# Minibinder variants against a Bacillaceae FeS cluster biogenesis protein

Target sequence: MNVSITAAAHTYLSERGHEVIRIAAKDTYECSTMVEYFIQEGIVEAGDQTVDVEGLTVIYNEKAEAEMGNEIKVDYVPSQGLKLMAPTGVLAYAQRVRSSSMPAEGGGSRCGR

Starting binder sequence: ESFLSIFRRLMRREGFSDDYFEVVEKHFPDFERVINKYAGEPTEMFDRLFALFMETLRRNGLEDERERGRAFNLFMNHYRSWKRNQ

Co-folded model of the target and the binder:
């Protein structure tokens, strides 16, 4: 997966002390095939891939690559926050780097098929 | 089941006060116009939709920027899922 980070996003992350981040995708607990995209602090785990982008280490796994595709850009705009961008459009706005110890998943739910 | 009825259920599950859905429902025609106008330009469509959504909610008294952003990502994720199932 090709990962790029704009100068604005790099500055945003550096100012907050981030040297290693994970870009992630997960299925939500709704009955649809809704996918949530997010950024979190990361420690490399088995099966991860890493890229170095101007001194920032970016981690992703097979699920993230499958959902995001081959190209991802991380950008920062003051009015939008951090955002994850794919060629197909913006995947997430108003992101902040989440703690690696606290997944976003709240309660679970399932839709009948 | 309609886009908005599903979205109401999603917002409730995610812990939003009913005020959030009420504003989204009231202004949905404005959001729909942006979606339709820029349908061939996904990045511009979402950028414009984000700006309109955030300002609309703020102007209607929903002052928490983090919550407005969280609501928009839910709306956008729902929209993508909805489109895929059409």
């Amino acid at each position: 997966m090709n990962v790029s980070i704009t100068a604005a996003a790099h500055t945003y992350l550096s100012e907050r002390g981030h040297e290693v981040i994970r870009i992630a995708a997960k299925d939500t607990y709704e009955c649809s095939t809704m996918v949530e995209y997010f950024i979190q602090e990361g420690i490399v785990e088995a099966g991860d891939q890493t890229v170095d982008v101007e001194g920032l280490t970016v981690i992703y796994n097979e699920k993230a690559e499958a959902e995001m595709g081959n190209e991802i850009k991380v950008d920062y705009v003051p009015s939008q926050g951090l955002k994850l961008m794919a060629p197909t459009g913006v995947l997430a706005y108003a992101q902040r780097v989440r703690s690696s110890s606290m997944p976003a998943e709240g309660g679970g739910s399932r839709c009948g098929r | 089941e309609s886009f908005l009825s599903i979205f109401r259920r999603l917002m409730r599950r995610e812990g939003f006060s009913d005020d959030y859905f009420e504003v989204v429902e009231k202004h949905f025609p404005d959001f729909e116009r942006v979606i339709n106008k820029y349908a061939g330009e996904p990045t511009e469509m979402f950028d414009r939709l984000f700006a309109l959504f955030m300002e609309t909610l703020r102007r209607n008294g929903l002052e928490d920027e983090r919550e407005r952003g969280r609501a928009f990502n839910l709306f956008m994720n729902h929209y993508r899922s909805w489109k895929r199932n059409q």

The target was an FeS cluster biogenesis domain-containing protein from Bacillaceae, or possibly one domain of it, and the binder was a helical miniprotein of 86 residues. All structures here were computed, and every statement about binding is a prediction drawn from a modelled interface rather than a measurement.

The site consisted mainly of loops and strands. Binder helices 3 and 4 met the target loop around Tyr93, with helix 3 also reaching target Gln80 and Lys83. Helices 1 and 4 lay against target Met34, and helix 1 extended to target Tyr29. All mutations were in the binder. Each variant was built from and compared with the best design so far, called the reference, which was initially the starting design.

## 1. Position 46

With valine in place of Phe46, the binder was predicted to bind more weakly. This helix 3 residue still lay against target Tyr93 and kept its backbone hydrogen bond to it. Elsewhere, however, binder Asp47 lost its hydrogen bond to target Gln80, and binder Met76 lost contact with target Ala92 and Tyr93. The larger phenyl ring may have helped seat the surrounding interface.

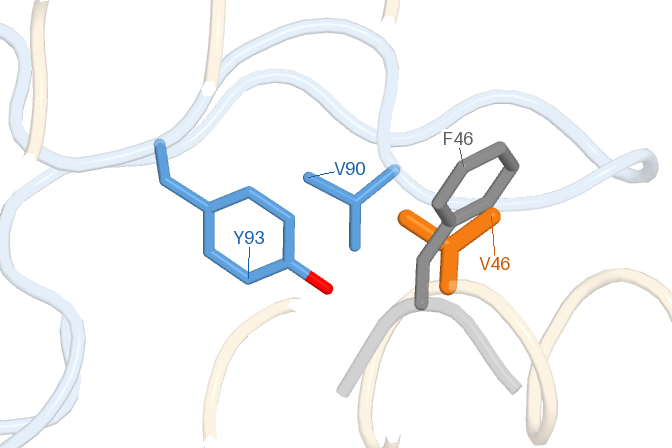
Valine in place of Phe46 near target Val90 and Tyr93, with the old side chain in gray, the new one in orange and target residues in blue. Here and below, any dashes link polar atoms that lie close in one sampled model; the description keeps to bonds found in a majority of the models.

## 2. Position 47

Isoleucine in place of Asp47 made predicted affinity fall sharply. From helix 3, the aspartate had formed hydrogen bonds with target Gln80 and Tyr93 and a salt bridge with target Lys83. The variant could not be placed reliably on the target. A hydrocarbon side chain offers neither charge nor hydrogen bonding, which probably explains the loss.

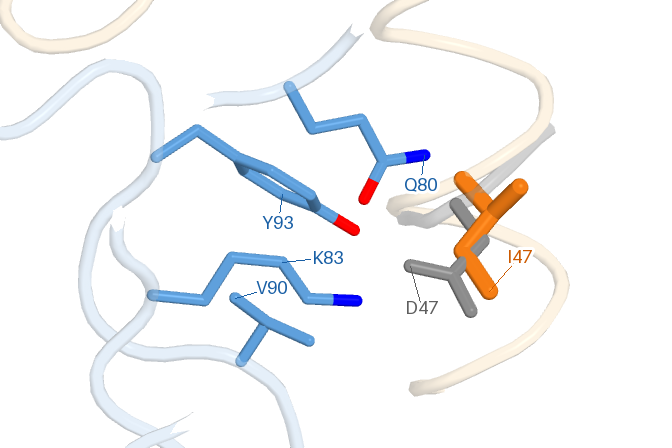
Isoleucine in place of Asp47, with target Gln80, Lys83, Val90 and Tyr93.

## 3. Position 81

Glutamine in place of Ser81 brought a large predicted loss. The serine, on helix 4, had only grazed target Ser32, Thr33 and Met34, yet the variant had no dependable bound arrangement. Those light contacts do not explain so large an effect.

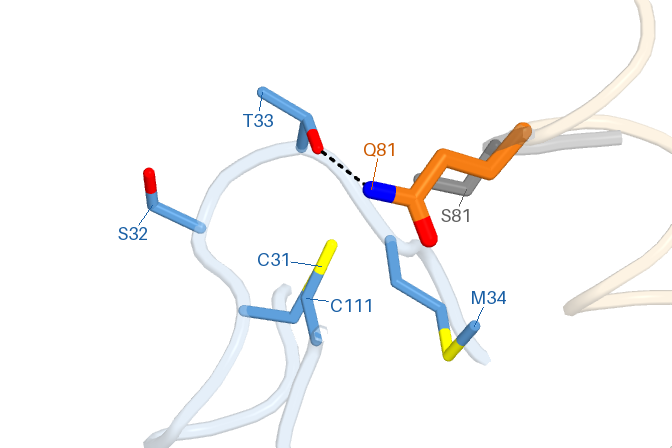
Glutamine in place of Ser81, beside target Ser32, Thr33 and Met34.

## 4. Positions 13 and 47

This variant combined lysine in place of Arg13 with phenylalanine in place of Asp47, and the modelled interaction became much weaker. Arg13, on helix 1, had donated a hydrogen bond to target Ser109, while Asp47 had paired with target Lys83. The new contacts could not be determined. Removing the carboxylate may have been enough, as variant 2 suggests, but the lysine's share was not separated out.

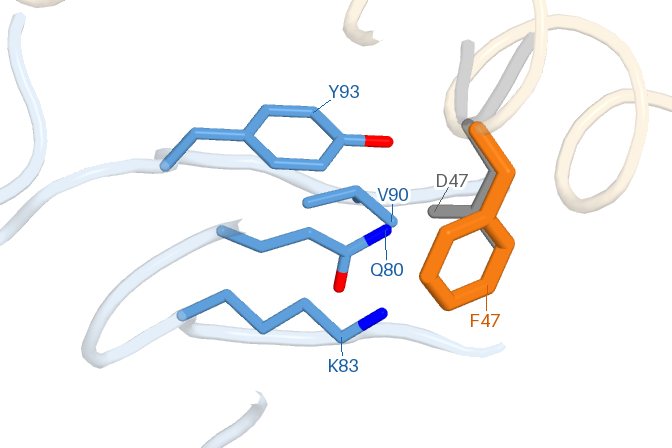
Phenylalanine in place of Asp47, overlaid on the reference pose with target Gln80, Lys83 and Tyr93.

## 5. Position 47

Proline in place of Asp47 was expected to hurt binding severely. The aspartate's polar links to target Gln80, Lys83 and Tyr93 gave way to an uncertain complex. Proline can distort a helix, but the simpler inference, shared with the isoleucine and phenylalanine variants, is that the acidic group was missed.

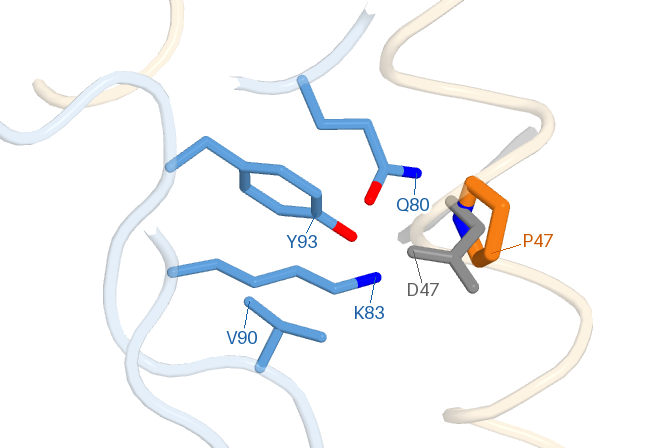
Proline in place of Asp47, superimposed on the reference pose near target Gln80, Lys83 and Tyr93.

## 6. Position 76

With phenylalanine in place of Met76, predicted affinity dropped steeply. The methionine on helix 4 had rested against target Ala92 and Tyr93, whereas the variant's position on the target was unresolved. Both side chains are hydrophobic, so shape was the likelier problem: a flexible chain can follow a loop where a rigid ring may not fit.

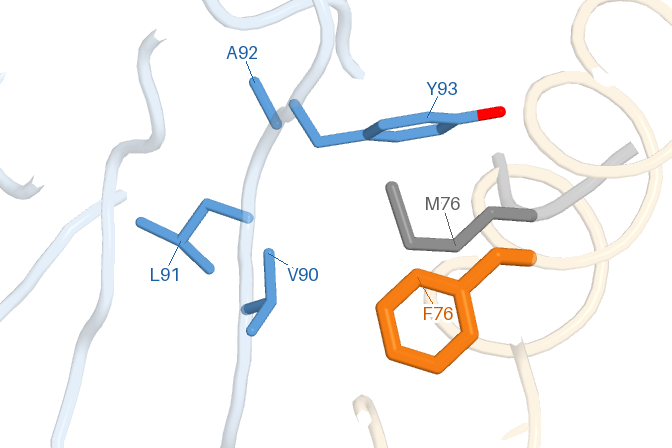
Phenylalanine in place of Met76, along target residues Val90 to Tyr93.

## 7. Positions 10 and 14

A variant with lysine in place of Leu10 and methionine in place of Glu14 was predicted to bind far more weakly. On helix 1, Leu10 had packed against target Met34, and Glu14 had touched and hydrogen-bonded to target Tyr29. No trustworthy complex emerged afterwards. A charge at a hydrophobic contact, the loss of a polar partner for the tyrosine, or both could have been responsible.

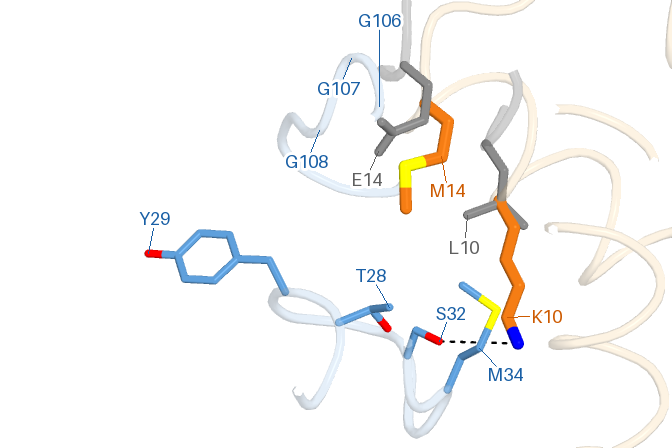
Lysine in place of Leu10 and methionine in place of Glu14, near target Tyr29, Ser32 and Met34.

## 8. Position 73

Glutamine in place of Asn73 greatly weakened the modelled interaction. The asparagine on helix 4 had hydrogen-bonded to the backbone of target Tyr93, and the variant lacked a well-defined binding mode. Glutamine carries the same amide one methylene farther out, which suggests that this bond depended on precise reach.

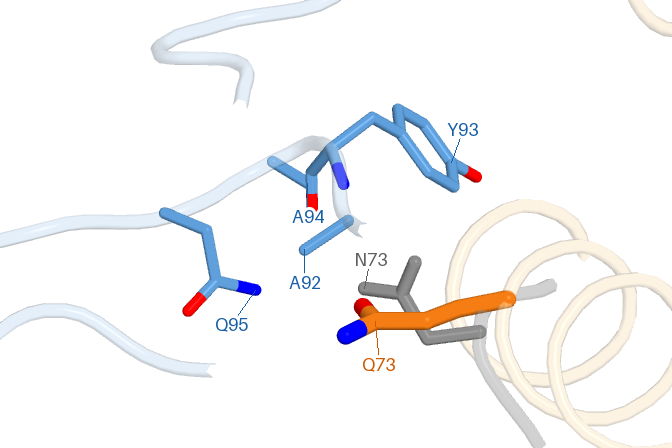
Glutamine in place of Asn73, beside target residues Ala92 to Gln95.

## 9. Positions 46 and 47

Leucine in place of Phe46, together with lysine in place of Asp47, produced a large predicted loss. Both original residues had engaged target Tyr93, and their replacements could not be positioned with confidence. Lysine would bring a positive charge toward target Lys83 where a salt bridge had been. Still, variant 1 showed that position 46 was also sensitive, so either mutation may have contributed.

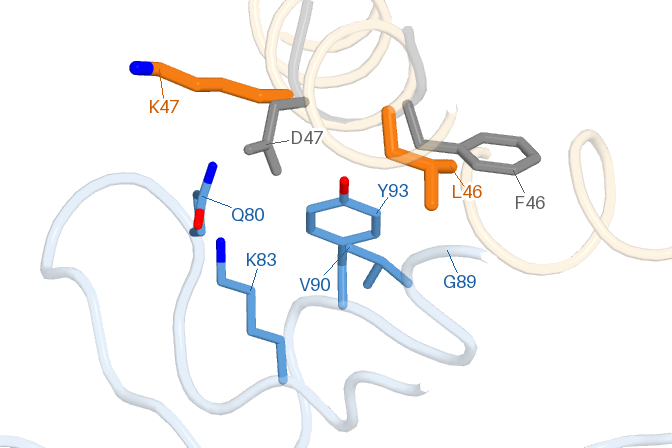
Leucine in place of Phe46 and lysine in place of Asp47, overlaid on the reference pose with target Gln80, Lys83, Val90 and Tyr93.

## 10. Positions 19 and 81

With glutamate in place of Asp19 and tryptophan in place of Ser81, the binder was predicted to bind more tightly. Position 19, on helix 2, had no lasting target contact before or after. Where the serine had only brushed the surface, the tryptophan lay against target Ser32 and Met34 and hydrogen-bonded to target Ser32 and the Thr33 backbone. The broad indole is a plausible source of the gain, although neither mutation was tested alone. Both were carried forward in the new reference.

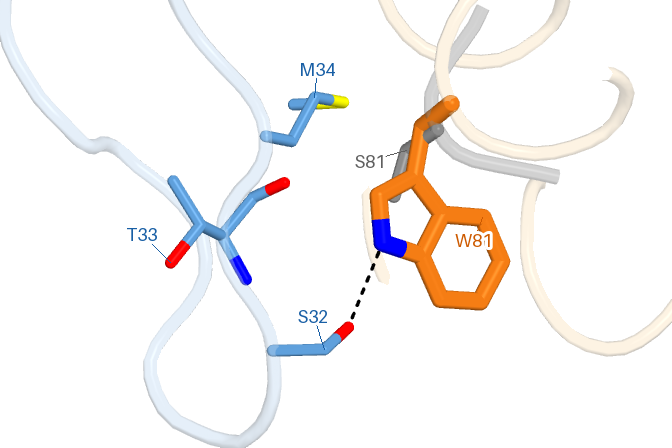
Tryptophan in place of Ser81, with target Ser32, Thr33 and Met34.

## 11. Position 6

Valine in place of Ile6 left predicted affinity about the same. Neither residue made persistent contact with the target from this helix 1 position, so trimming one carbon apparently mattered little. The reference kept isoleucine.

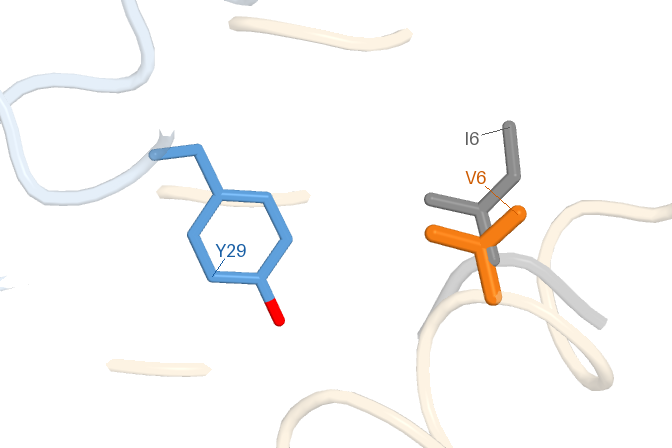
Valine in place of Ile6, shown with target Tyr29.

## 12. Position 42

Glutamine in place of Pro42 was expected neither to help nor to hurt appreciably. The proline on helix 3 had rested on target Thr88, which the glutamine scarcely reached. Meanwhile, binder Phe50 gained contact with target Ala94, and binder Phe46 lost contact with target Val90. These shifts may have offset each other, and the mutation was not retained.

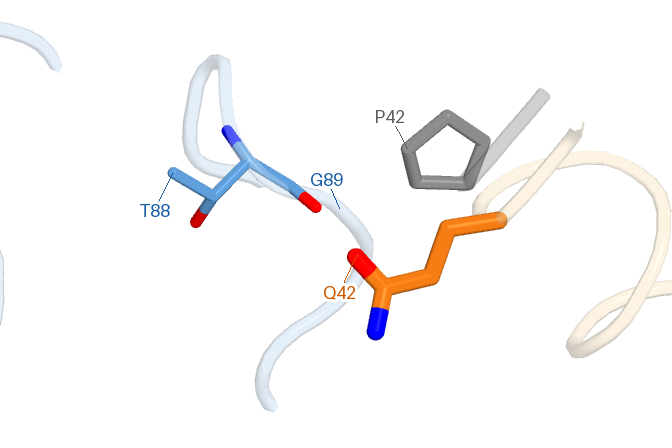
Glutamine in place of Pro42, near target Thr88 and Gly89.

## 13. Positions 9 and 47

Pairing threonine in place of Arg9 with isoleucine in place of Asp47 sent predicted affinity far below that of the reference. Arg9, on helix 1, had no stable target partner, whereas Asp47 had engaged target Gln80, Lys83 and Tyr93. The variant gave no reliable complex. Isoleucine alone had done the same in variant 2, making it the probable cause here.

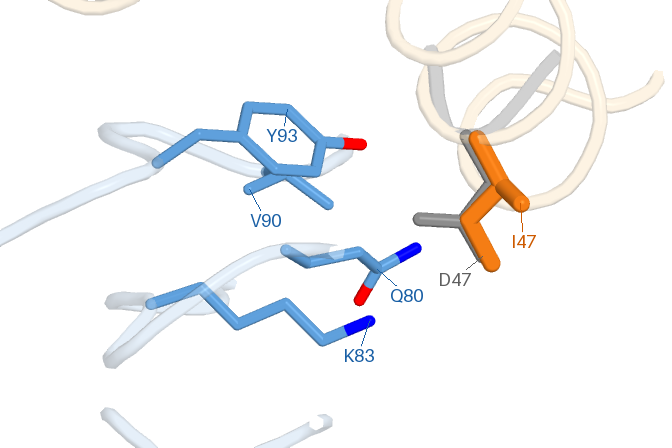
Isoleucine in place of Asp47, superimposed on the reference pose with target Gln80, Lys83 and Tyr93.

## 14. Position 69

Alanine in place of Gly69 strengthened the modelled interaction. Both residues only skimmed target Ala94, so the contacts do not account for the gain. Alanine favors helical structure more than glycine does, and it may have steadied helix 4 one turn from binder Phe72 and Asn73. This variant became the reference, with Ala69 joining Glu19 and Trp81.

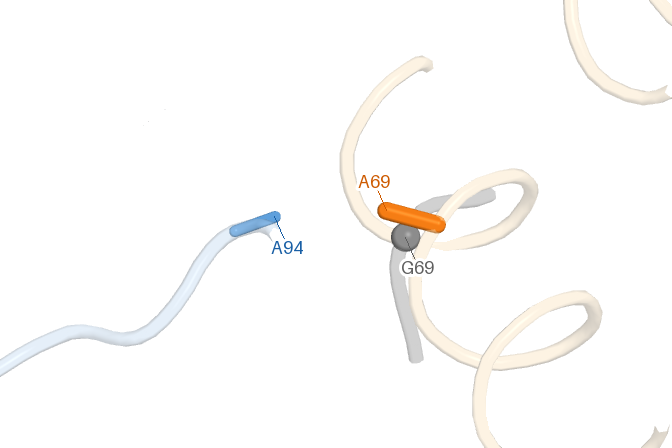
Alanine in place of Gly69, beside target Ala94.

## 15. Position 50

Methionine in place of Phe50 was predicted to make binding much weaker. The phenylalanine on helix 3 had lain against target Gln80 and Tyr93, and no convincing placement was found without it. Hydrophobic character alone seemed insufficient, perhaps because a flexible chain cannot reproduce the flat face of a ring.

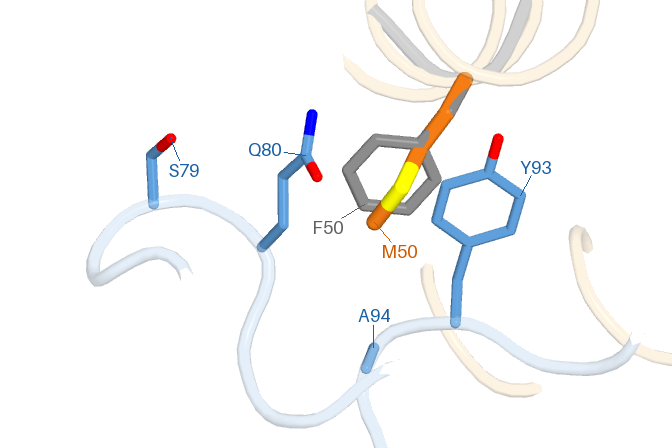
Methionine in place of Phe50, among target Ser79, Gln80, Tyr93 and Ala94.

## 16. Position 73

With phenylalanine in place of Asn73, the predicted loss was large. The asparagine's hydrogen bond to the backbone of target Tyr93 was one that a phenyl ring could not make, and the variant's bound geometry was uncertain. Together with variant 8, this suggests that the position needed a side chain both short and polar.

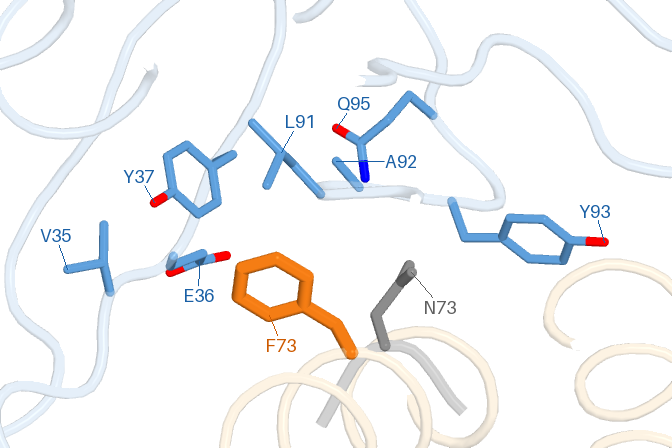
Phenylalanine in place of Asn73, with target residues including Tyr37, Ala92 and Tyr93.

## 17. Positions 46 and 50

Isoleucine in place of Phe46 and serine in place of Phe50 were together expected to hurt binding badly. In the reference, Phe46 had covered target Gly89, Val90 and Tyr93, and Phe50 had met target Gln80 and Tyr93. The variant had no clear fit to the target. Losing both rings probably removed much of the packing around that tyrosine, though the individual effects remain unknown.

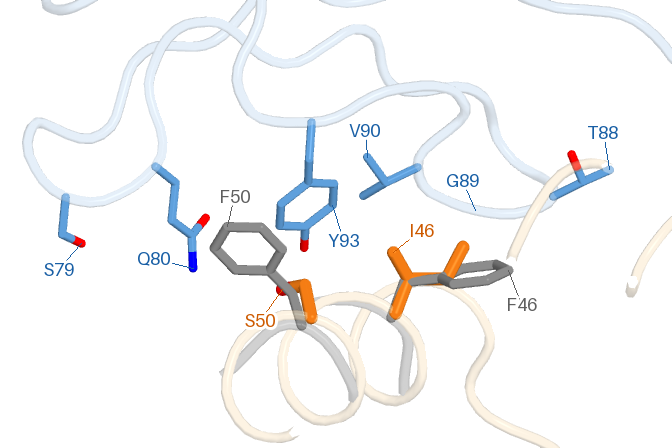
Isoleucine in place of Phe46 and serine in place of Phe50, near target Gln80, Gly89, Val90 and Tyr93.

## 18. Positions 32 and 81

Methionine in place of Glu32, with serine in place of Trp81, left the modelled interaction essentially unchanged. Binder position 32, on helix 2, had no sustained target contact in either form. The tryptophan had leaned on target Ser32 and Met34 and hydrogen-bonded to the Ser32 backbone. The restored serine touched target Met34 and hydrogen-bonded to its backbone and to target Thr33, while binder Arg80 lost contact with target Tyr37.

The serine's new bonds may have compensated for the missing ring. Tryptophan therefore appeared dispensable in a binder that also carried Ala69 and Met32. Neither mutation was kept.

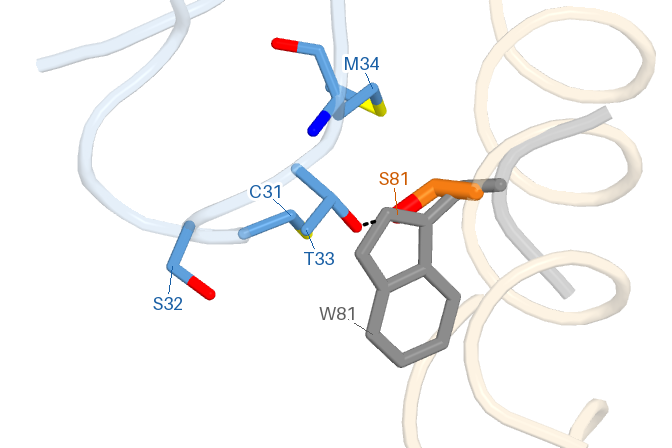
Serine in place of Trp81, alongside target residues Cys31 to Met34.

## The final design

The best design overall was variant 14, which carried glutamate in place of Asp19, alanine in place of Gly69 and tryptophan in place of Ser81. It was predicted to bind far more tightly than the starting design, and its interface was modelled with confidence.

Final sequence: ESFLSIFRRLMRREGFSDEYFEVVEKHFPDFERVINKYAGEPTEMFDRLFALFMETLRRNGLEDERERARAFNLFMNHYRWWKRNQ

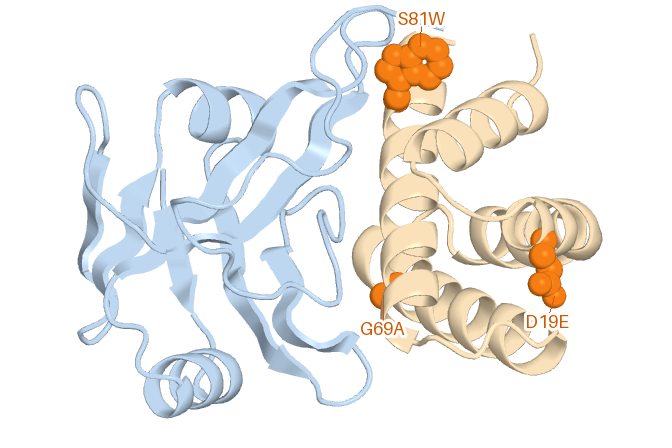
The whole final complex, with the target in pale blue, the binder in pale orange and the side chains that differ from the start as orange spheres.

## What this target wants from a binder

The predictions favored a close fit around target Tyr93. On binder helix 3, this meant aromatic rings at positions 46 and 50, with Asp47 supplying a carboxylate to target Gln80, Lys83 and Tyr93. On helix 4, it meant the short amide of Asn73 for the target backbone and the flexible hydrophobic chain of Met76. Binder Phe72 and Arg80 also contacted this loop but were never varied.

Target Met34 formed a second patch, met by binder Leu10, Leu74, Asn77 and Trp81. The predictions favored keeping Leu10 and Glu14, which were tested only as a pair. Binder position 81 accommodated tryptophan or serine, whereas glutamine gave a large predicted loss. At the edge of the interface, alanine was preferred to glycine at binder position 69, possibly for helix stability.

The changes to avoid, as modelled, were removing the acid at binder position 47, giving up the ring at 46 or 50, enlarging the side chain at 73 and putting phenylalanine at 76. Even chemically similar replacements brought large predicted losses around target Tyr93, so length and shape appeared to matter alongside polarity.